# A nanobody against an IraD/Gp25-like protein

The target is an IraD/Gp25-like domain-containing protein from Silvanigrellales, possibly just one domain of it. The site under study is a largely helical surface bordered by loops, and the binder is a nanobody of 118 residues.

Target sequence: MRNIYNILNTRSSLSCSDFQECSKLSAIHFGLPSITHLSMESKIERQLLCNLVEKSINAFEHRLNFINVDFTHYDSLKKEAKLSLKAEYNEDDIVLNLILKISIWEFIVYE

Starting nanobody: QVQLQESGGGLVQAGGSLRLSCAASGSTFTNSIMGWYRQAPGKEREFVAAILVIGVSAYADSVKGRFTISRDNAKNTVYLQMNSLKPEDTAVYYCAVKDLDNGGKEYWGQGTQVTVSS

Structure prediction before any mutation:
Amino acid sequence: MRNIYNILNTRSSLSCSDFQECSKLSAIHFGLPSITHLSMESKIERQLLCNLVEKSINAFEHRLNFINVDFTHYDSLKKEAKLSLKAEYNEDDIVLNLILKISIWEFIVYE
Amino acid sequence: QVQLQESGGGLVQAGGSLRLSCAASGSTFTNSIMGWYRQAPGKEREFVAAILVIGVSAYADSVKGRFTISRDNAKNTVYLQMNSLKPEDTAVYYCAVKDLDNGGKEYWGQGTQVTVSS
């Protein structure tokens, strides 16, 4: 799970749109585009966040398959967004909890 | 200078259809979220639909299945096809663009009136 943490907390050189449209991400694109302009109150921006996370993990964590990321909850008091990453690792189903701390724009990854 | 121009509003009978358009000028908006919001008299402005540059869309539950959002990136234009209109859809409809390349700056149109008679 250290690799997932590194992917989500490294900023890609691409914008959100270019990242989504790129058909073949390479090592120079490693990470996640800046998301500091996204509102966690917005339904479409929550979906954009999930799509960016899915695409980044698909591109840079080769040991996971069938990756699905969902937005589960936004705690406006704590300024924390909770996402769920579901995937297959070595033919086993795994679920990771992803917490985005808005105050520092950092992901915390745990099972 | 960014400008958003809505068109296509008007009066229609319940069960009818309208197609709203909003043309954006003054920027290319190559990395943007385009959307529609509405406000009925005495109510707060509410989300209707939004669409990403790559075509991924989201809808308010009240319009899902009846309204379809689309965009033409070459024309910098967003559309809202409104089918099976109900009197409760009566509102001023606002076009909005969030520029993801400019710190998420939001631009709003002047609004277009949609009136659905029973």

Numbering runs sequentially along each chain and follows no antibody scheme. All structures were computed, and every outcome came from comparing predicted interfaces, with nothing measured.

At the outset, the nanobody's CDR1 met target S17, CDR2 covered target Q20, K43, I44 and L48, and CDR3 reached target H37 and E45. Each variant edited the best nanobody so far, which we will call the template.

## The H37 loop and the I44 helix

We began with I33K+L100N+G103P. In CDR1, I33 lay against target I44 and E45, while in CDR3, L100 rested on target H37 and G103 grazed it. The variant came out behind in the prediction, with no reliable placement on the target. Replacing hydrophobic contacts with polar groups may have hurt, as may the stiff proline.

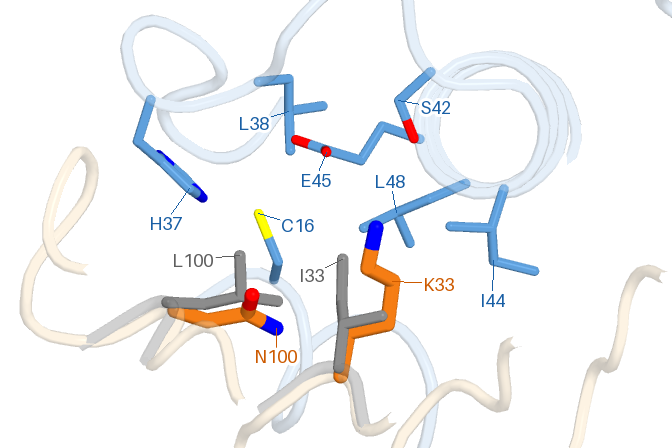
I33K and L100N are laid onto the earlier pose near target H37, I44 and E45, with old side chains gray, new ones orange and target residues blue. Each close-up shows one of several predicted models, with close polar atoms joined by dashes; the text counts only contacts that most of the models share.

Next came I54T+S57V+Y59D, all in CDR2. I54 touched target Q20, S57 brushed target I44, and Y59 made a backbone hydrogen bond to target K43. Predicted binding stayed about level, and the template was kept. T54 had no steady partner, but binder D101 gained a hydrogen bond to target S17. D59 preserved the bond to K43, as a main-chain contact can.

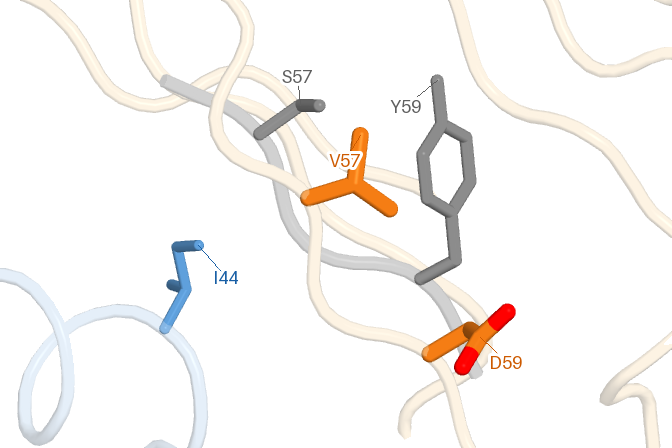
Y59D and S57V are shown with target I44.

## CDR1 and the center of the site

N31K changed an asparagine that sat against target S17. It was predicted to boost binding and became the template. The lysine kept that contact, but the gains lay elsewhere: binder V53 reached target E21, and binder L100 added a backbone hydrogen bond to target H37 and contact with target L48. The benefit may have come from how the loops settled.

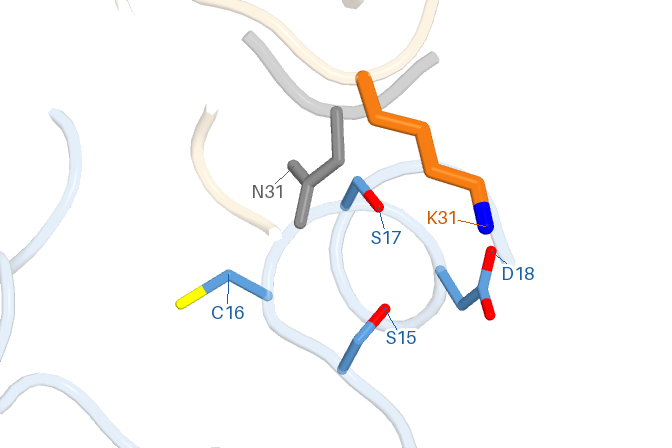
N31K is shown beside target S15, C16, S17 and D18.

S57T added a methyl group to a serine that only skimmed target I44. The modelled interaction was essentially unchanged, so serine stayed. Threonine remained just as peripheral, probably too far out to matter.

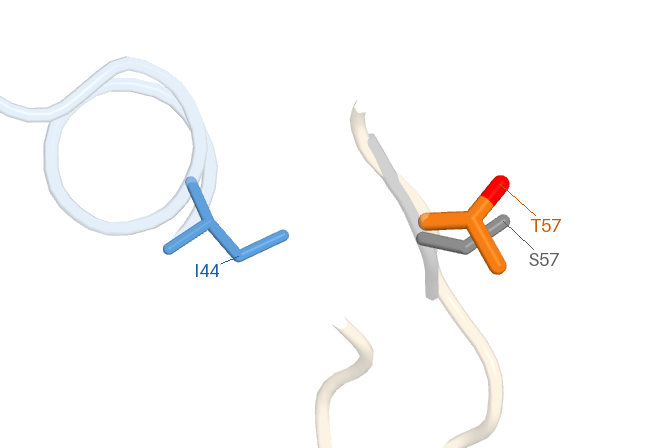
S57T is shown near target I44.

K31R+L100W+G103L enlarged the residue beside target S17, the leucine engaging target H37 and L48, and the glycine at the edge of H37. The variant fell far behind in the prediction, and no dependable complex emerged. Crowding is plausible, though we cannot assign it to one edit.

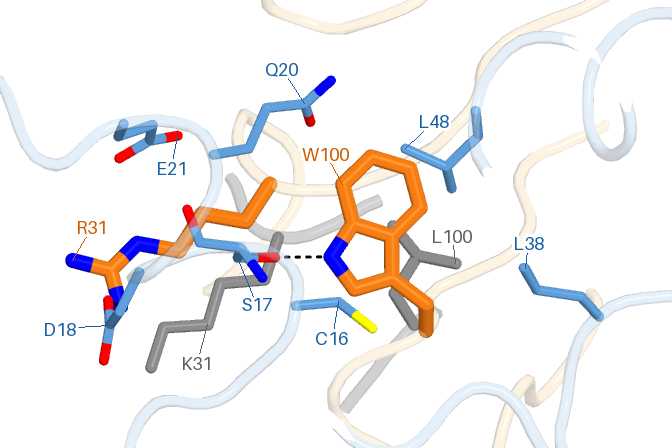
L100W and K31R are shown with target residues including S17, L38 and L48.

L52M+V53L+L100V exchanged hydrophobic residues for others. L52 had lain on target I44 and L48, V53 on target E21, and L100 between target H37 and L48. The modelled interaction got weaker. M52 additionally reached target Q47 and L53 stayed on E21, but V100 lost L48 while keeping its backbone bond, and binder I33 lost target E45. Shape apparently mattered as well as hydrophobicity.

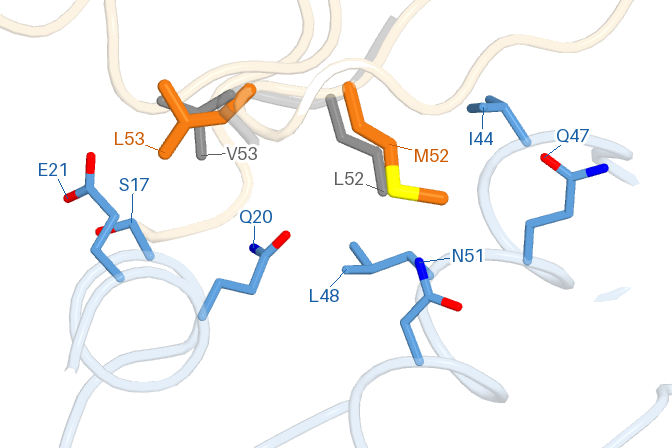
L52M and V53L are shown with target residues including E21, I44, Q47 and L48.

K31Q+L52I+K98R altered the contact with target S17, the contact with target I44 and L48, and a CDR3 lysine. That lysine formed a salt bridge with target E45 and a hydrogen bond to the backbone of target H37. The edits were predicted to diminish binding sharply, leaving the nanobody's position uncertain. Arginine keeps the charge but changes the geometry, which is one possible cause among the three.

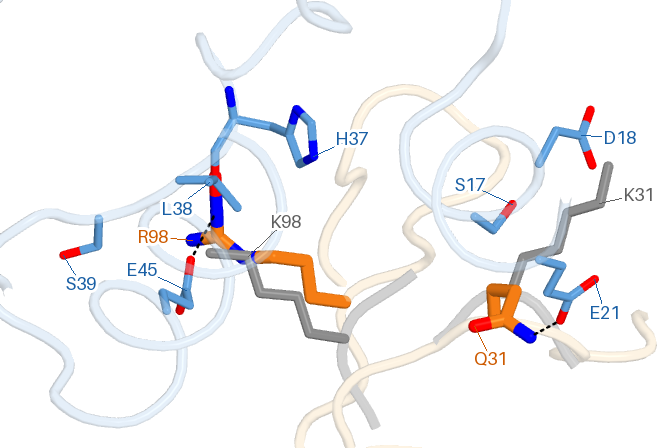
K98R and K31Q are shown with target residues including S17, H37 and E45.

## CDR2 and the helix from C16 to E21

K31N+L52F+G55I restored asparagine beside target S17, put a ring where leucine met target I44 and L48, and added a side chain to a glycine with no steady contact. This variant came out ahead in the prediction and took over as template. N31 hydrogen-bonded to S17, including its backbone. F52 spanned target C16, S17 and L48, and I55 reached target Q20. Binder V56 picked up I44, while binder L100 traded its H37 bond and L48 contact for target L38. Broader hydrophobic coverage probably helped, although the edits share the credit.

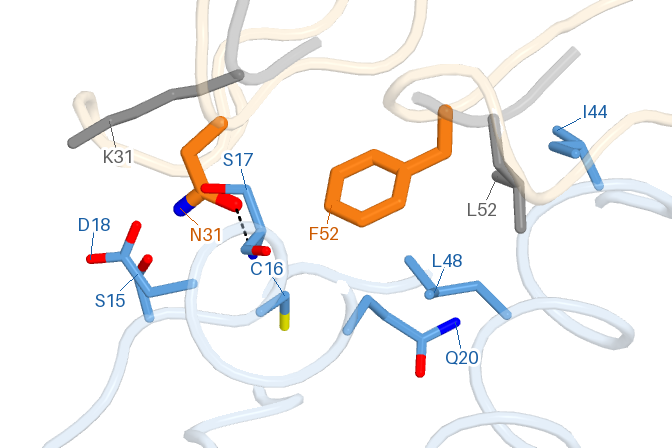
L52F and K31N are shown with target residues including C16, S17 and L48.

V53K replaced a valine nestled against target S17 and E21. The modelled interaction became much weaker. Yet the lysine made a salt bridge with E21 and a hydrogen bond to S17, while binder G103 lost a backbone bond to target H37. The contacts do not fully explain so large a drop. Perhaps the new polar bonds could not repay the loss of a compact fit and the cost of removing water from a charge.

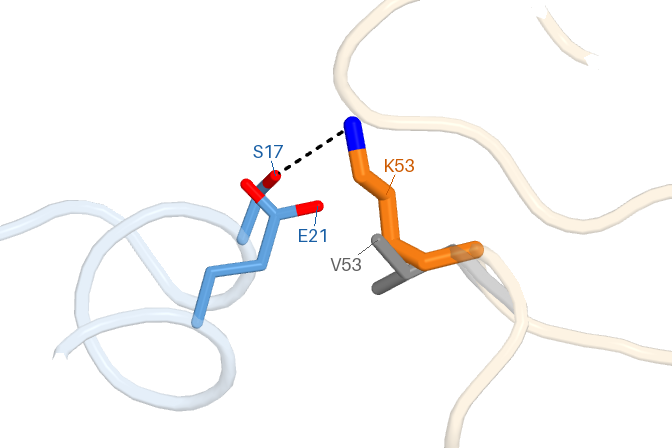
V53K is shown with target S17 and E21.

In I54N+S57T+G103S, I54 by now had no steady partner, S57 lightly touched target I44, and G103 had its backbone bond to target H37. The modelled interaction got stronger, and all three edits passed into the template. N54 stayed free, T57 brushed I44 and target Q47, and S103 only grazed H37. These contacts offer no clear explanation, though a polar residue may suit an exposed position 54.

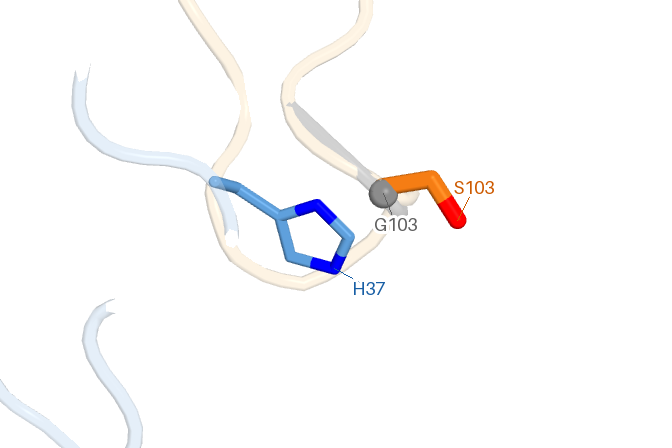
G103S is shown beside target H37.

## The surface between S17 and L48

N31Q+I33R+F52Q changed the hydrogen-bonding partner of target S17, the isoleucine on target I44 and E45, and the ring across target C16, S17 and L48. Predicted binding dropped steeply, and no trustworthy arrangement was found. Long polar side chains probably made poor substitutes on this partly hydrophobic surface.

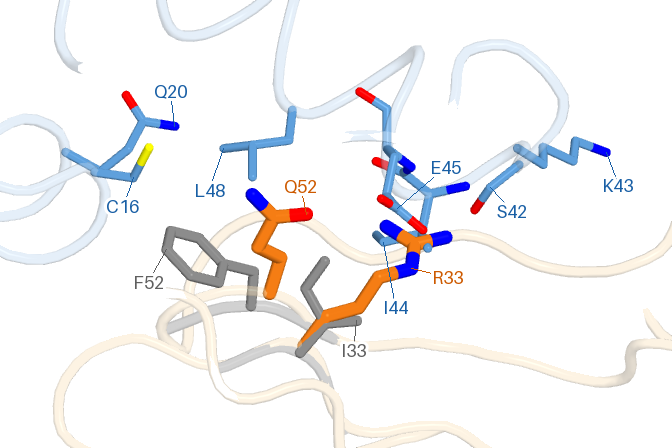
I33R and F52Q are laid onto the earlier pose near target C16, I44, E45 and L48.

N31R+F52Y+V56L revisited that asparagine and that ring, along with a valine lying along target I44, Q47, L48 and N51. It finished far behind in the prediction. R31 formed salt bridges with target D18 and E21 but lost the backbone bond to target S17. L56 kept the valine's partners, whereas Y52 retained only L48, and binder V53 and I55 lost contacts with the helix from S17 to E21. The added bulk may have pushed CDR2 off that helix.

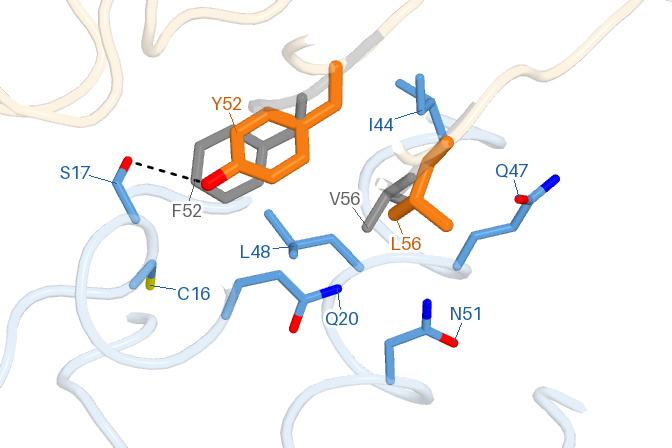
V56L and F52Y are shown with target residues including C16, I44, L48 and N51.

N31R+T57V+G104R combined the same change at target S17 with edits to residues that merely skirted the site, T57 near target I44 and Q47, and G104 near target H37. It was predicted to diminish binding greatly, with no settled binding mode. Valine at 57 had been tolerated in an earlier combination, so suspicion falls more on the arginines.

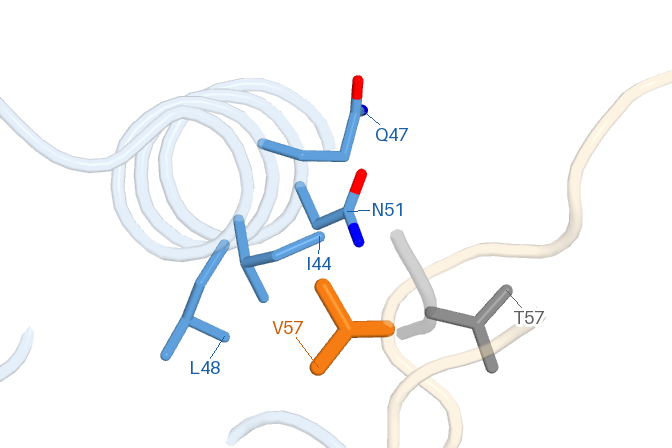
T57V is shown with target I44, Q47, L48 and N51.

## Around I44 and E45

A50N+I55V+K98Y edited an alanine against target I44, an isoleucine on target Q20 and E21, and the lysine linking target E45 and H37. The modelled interaction weakened severely, and the nanobody could not be placed with confidence. Tyrosine cannot make the lysine's salt bridge, and asparagine may have crowded I44.

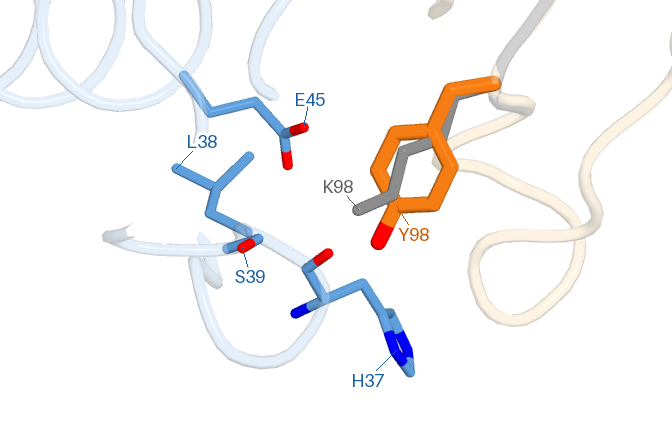
K98Y is laid onto the earlier pose near target H37, L38, S39 and E45.

N31I+A50T+G104L brought branched side chains to the positions facing target S17, I44 and H37, respectively. This variant trailed far behind in the prediction and gave no convincing complex. Isoleucine cannot supply asparagine's side-chain hydrogen bond, but the other edits could also have been responsible.

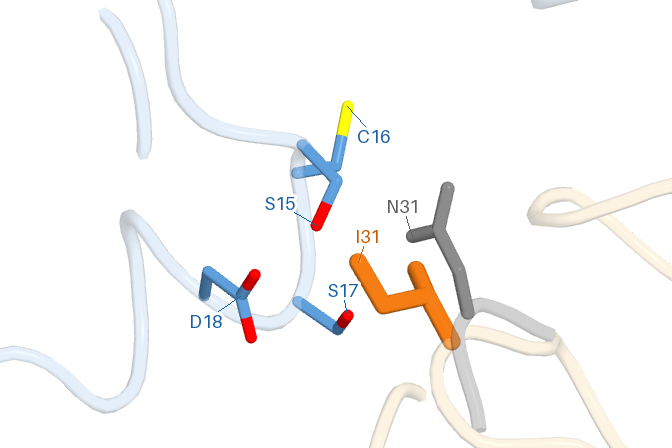
N31I is laid onto the earlier pose beside target S15, C16, S17 and D18.

A50T was then tested alone, at the alanine touching target I44. By itself it was predicted to diminish binding heavily. Threonine still touched I44, but the binder's framework residue F47 lost target K43, and binder L100 lost target C16. There seems to be little room here, so even a modest enlargement may unseat other contacts.

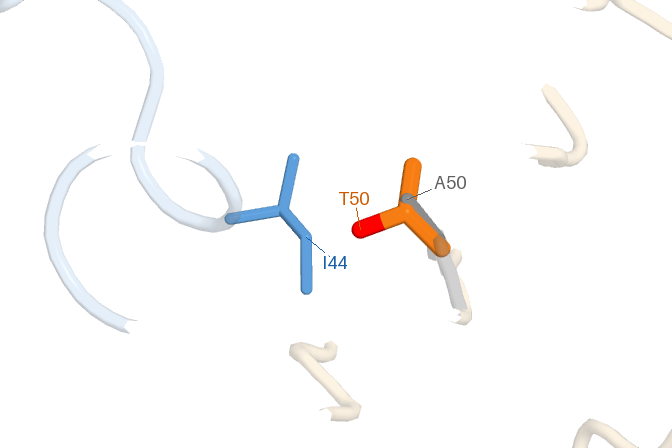
A50T is shown against target I44.

## The S17 and E21 face and its margins

V53T+K98G+S103I altered the valine on target S17 and E21, removed the lysine bridging to target E45, and enlarged the serine near target H37. The modelled interaction was far weaker, and the nanobody shifted. T53 hydrogen-bonded to E21 and I103 met target H37 and S39, but the lysine's bonds were gone and binder N31 let go of S17. Losing the lysine as an anchor may have allowed the slide.

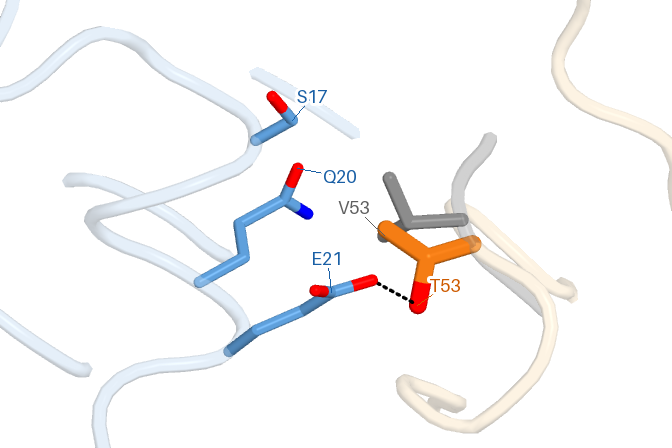
V53T is shown with target S17, Q20 and E21.

F52L+V53G+S103G trimmed the ring on target C16, S17 and L48, the valine on target S17 and E21, and the serine beside target H37. The result lagged far behind in the prediction. L52 no longer reached C16, G53 hardly met its neighbors, and binder I55 and V56 lost target Q20 and I44, respectively. New backbone bonds from binder T30 and N54 apparently could not replace the missing side-chain volume.

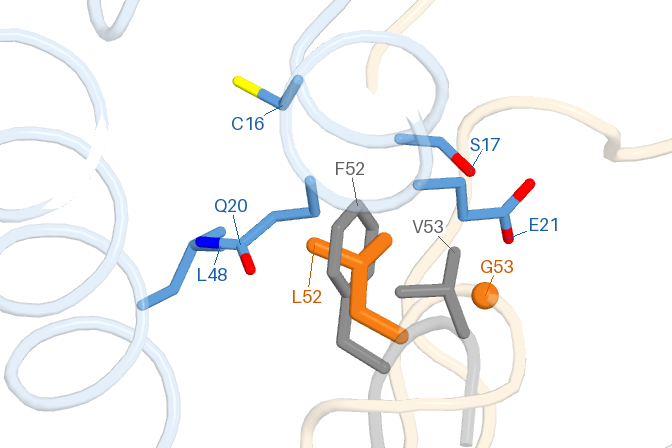
F52L and V53G are shown with target C16, S17, Q20, E21 and L48.

T30S removed a methyl group from a residue in glancing contact with target S17. Predicted binding held about steady, and the template stood. Serine made the same faint contact, suggesting that the methyl contributed little.

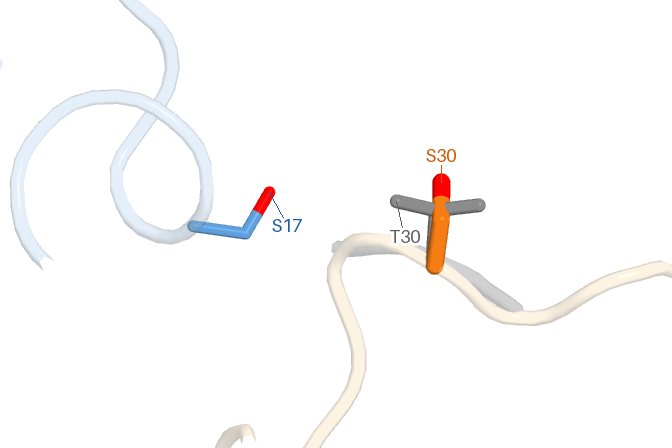
T30S is shown beside target S17.

## What this target wants from a binder

The best design was the template carrying L52F+I54N+G55I+S57T+G103S, with position 31 back at asparagine. It came out far ahead of the start in the prediction, and its interface was modelled with confidence.

Final nanobody: QVQLQESGGGLVQAGGSLRLSCAASGSTFTNSIMGWYRQAPGKEREFVAAIFVNIVTAYADSVKGRFTISRDNAKNTVYLQMNSLKPEDTAVYYCAVKDLDNSGKEYWGQGTQVTVSS

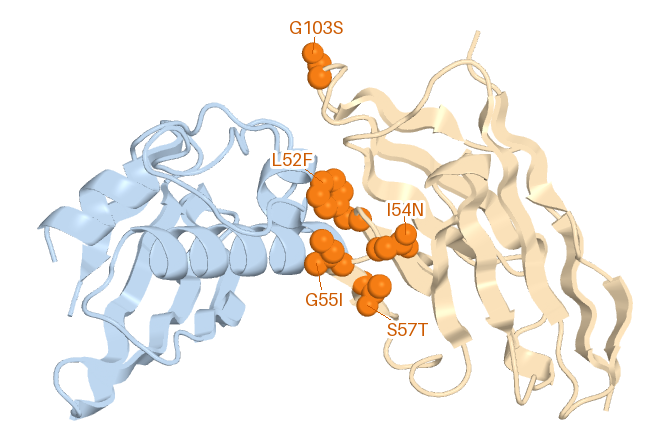
The final complex shows the target in pale blue and the binder in pale orange, with side chains that differ from the start as orange spheres.

The predictions favor a closely fitted hydrophobic CDR2. Binder F52 spans target C16, S17 and L48, V53 and I55 cover the target helix around Q20 and E21, and V56 lies along the helix from I44 to N51. Target I44 is best met by a small alanine at binder position 50, with I33 and A58 alongside, while binder L100 covers target C16 and L38.

Around this core, the favored design has specific polar contacts: binder N31 to target S17, binder K98 to target E45 and H37, and binder D61 and the Y59 backbone to target K43. Lysine at 31 helped in the starting context, so that choice may depend on its neighbors. Binder positions 30 and 57 tolerated small changes.

The clearest things to avoid are threonine at 50 and lysine at 53, each a large predicted loss on its own. Replacing I33 or K98, making position 52 polar, and adding large residues to CDR3 also fared badly, though only in combinations. New salt bridges to target E21 did not rescue the variants that made them, so the predictions favor preserving the close fit over adding charge.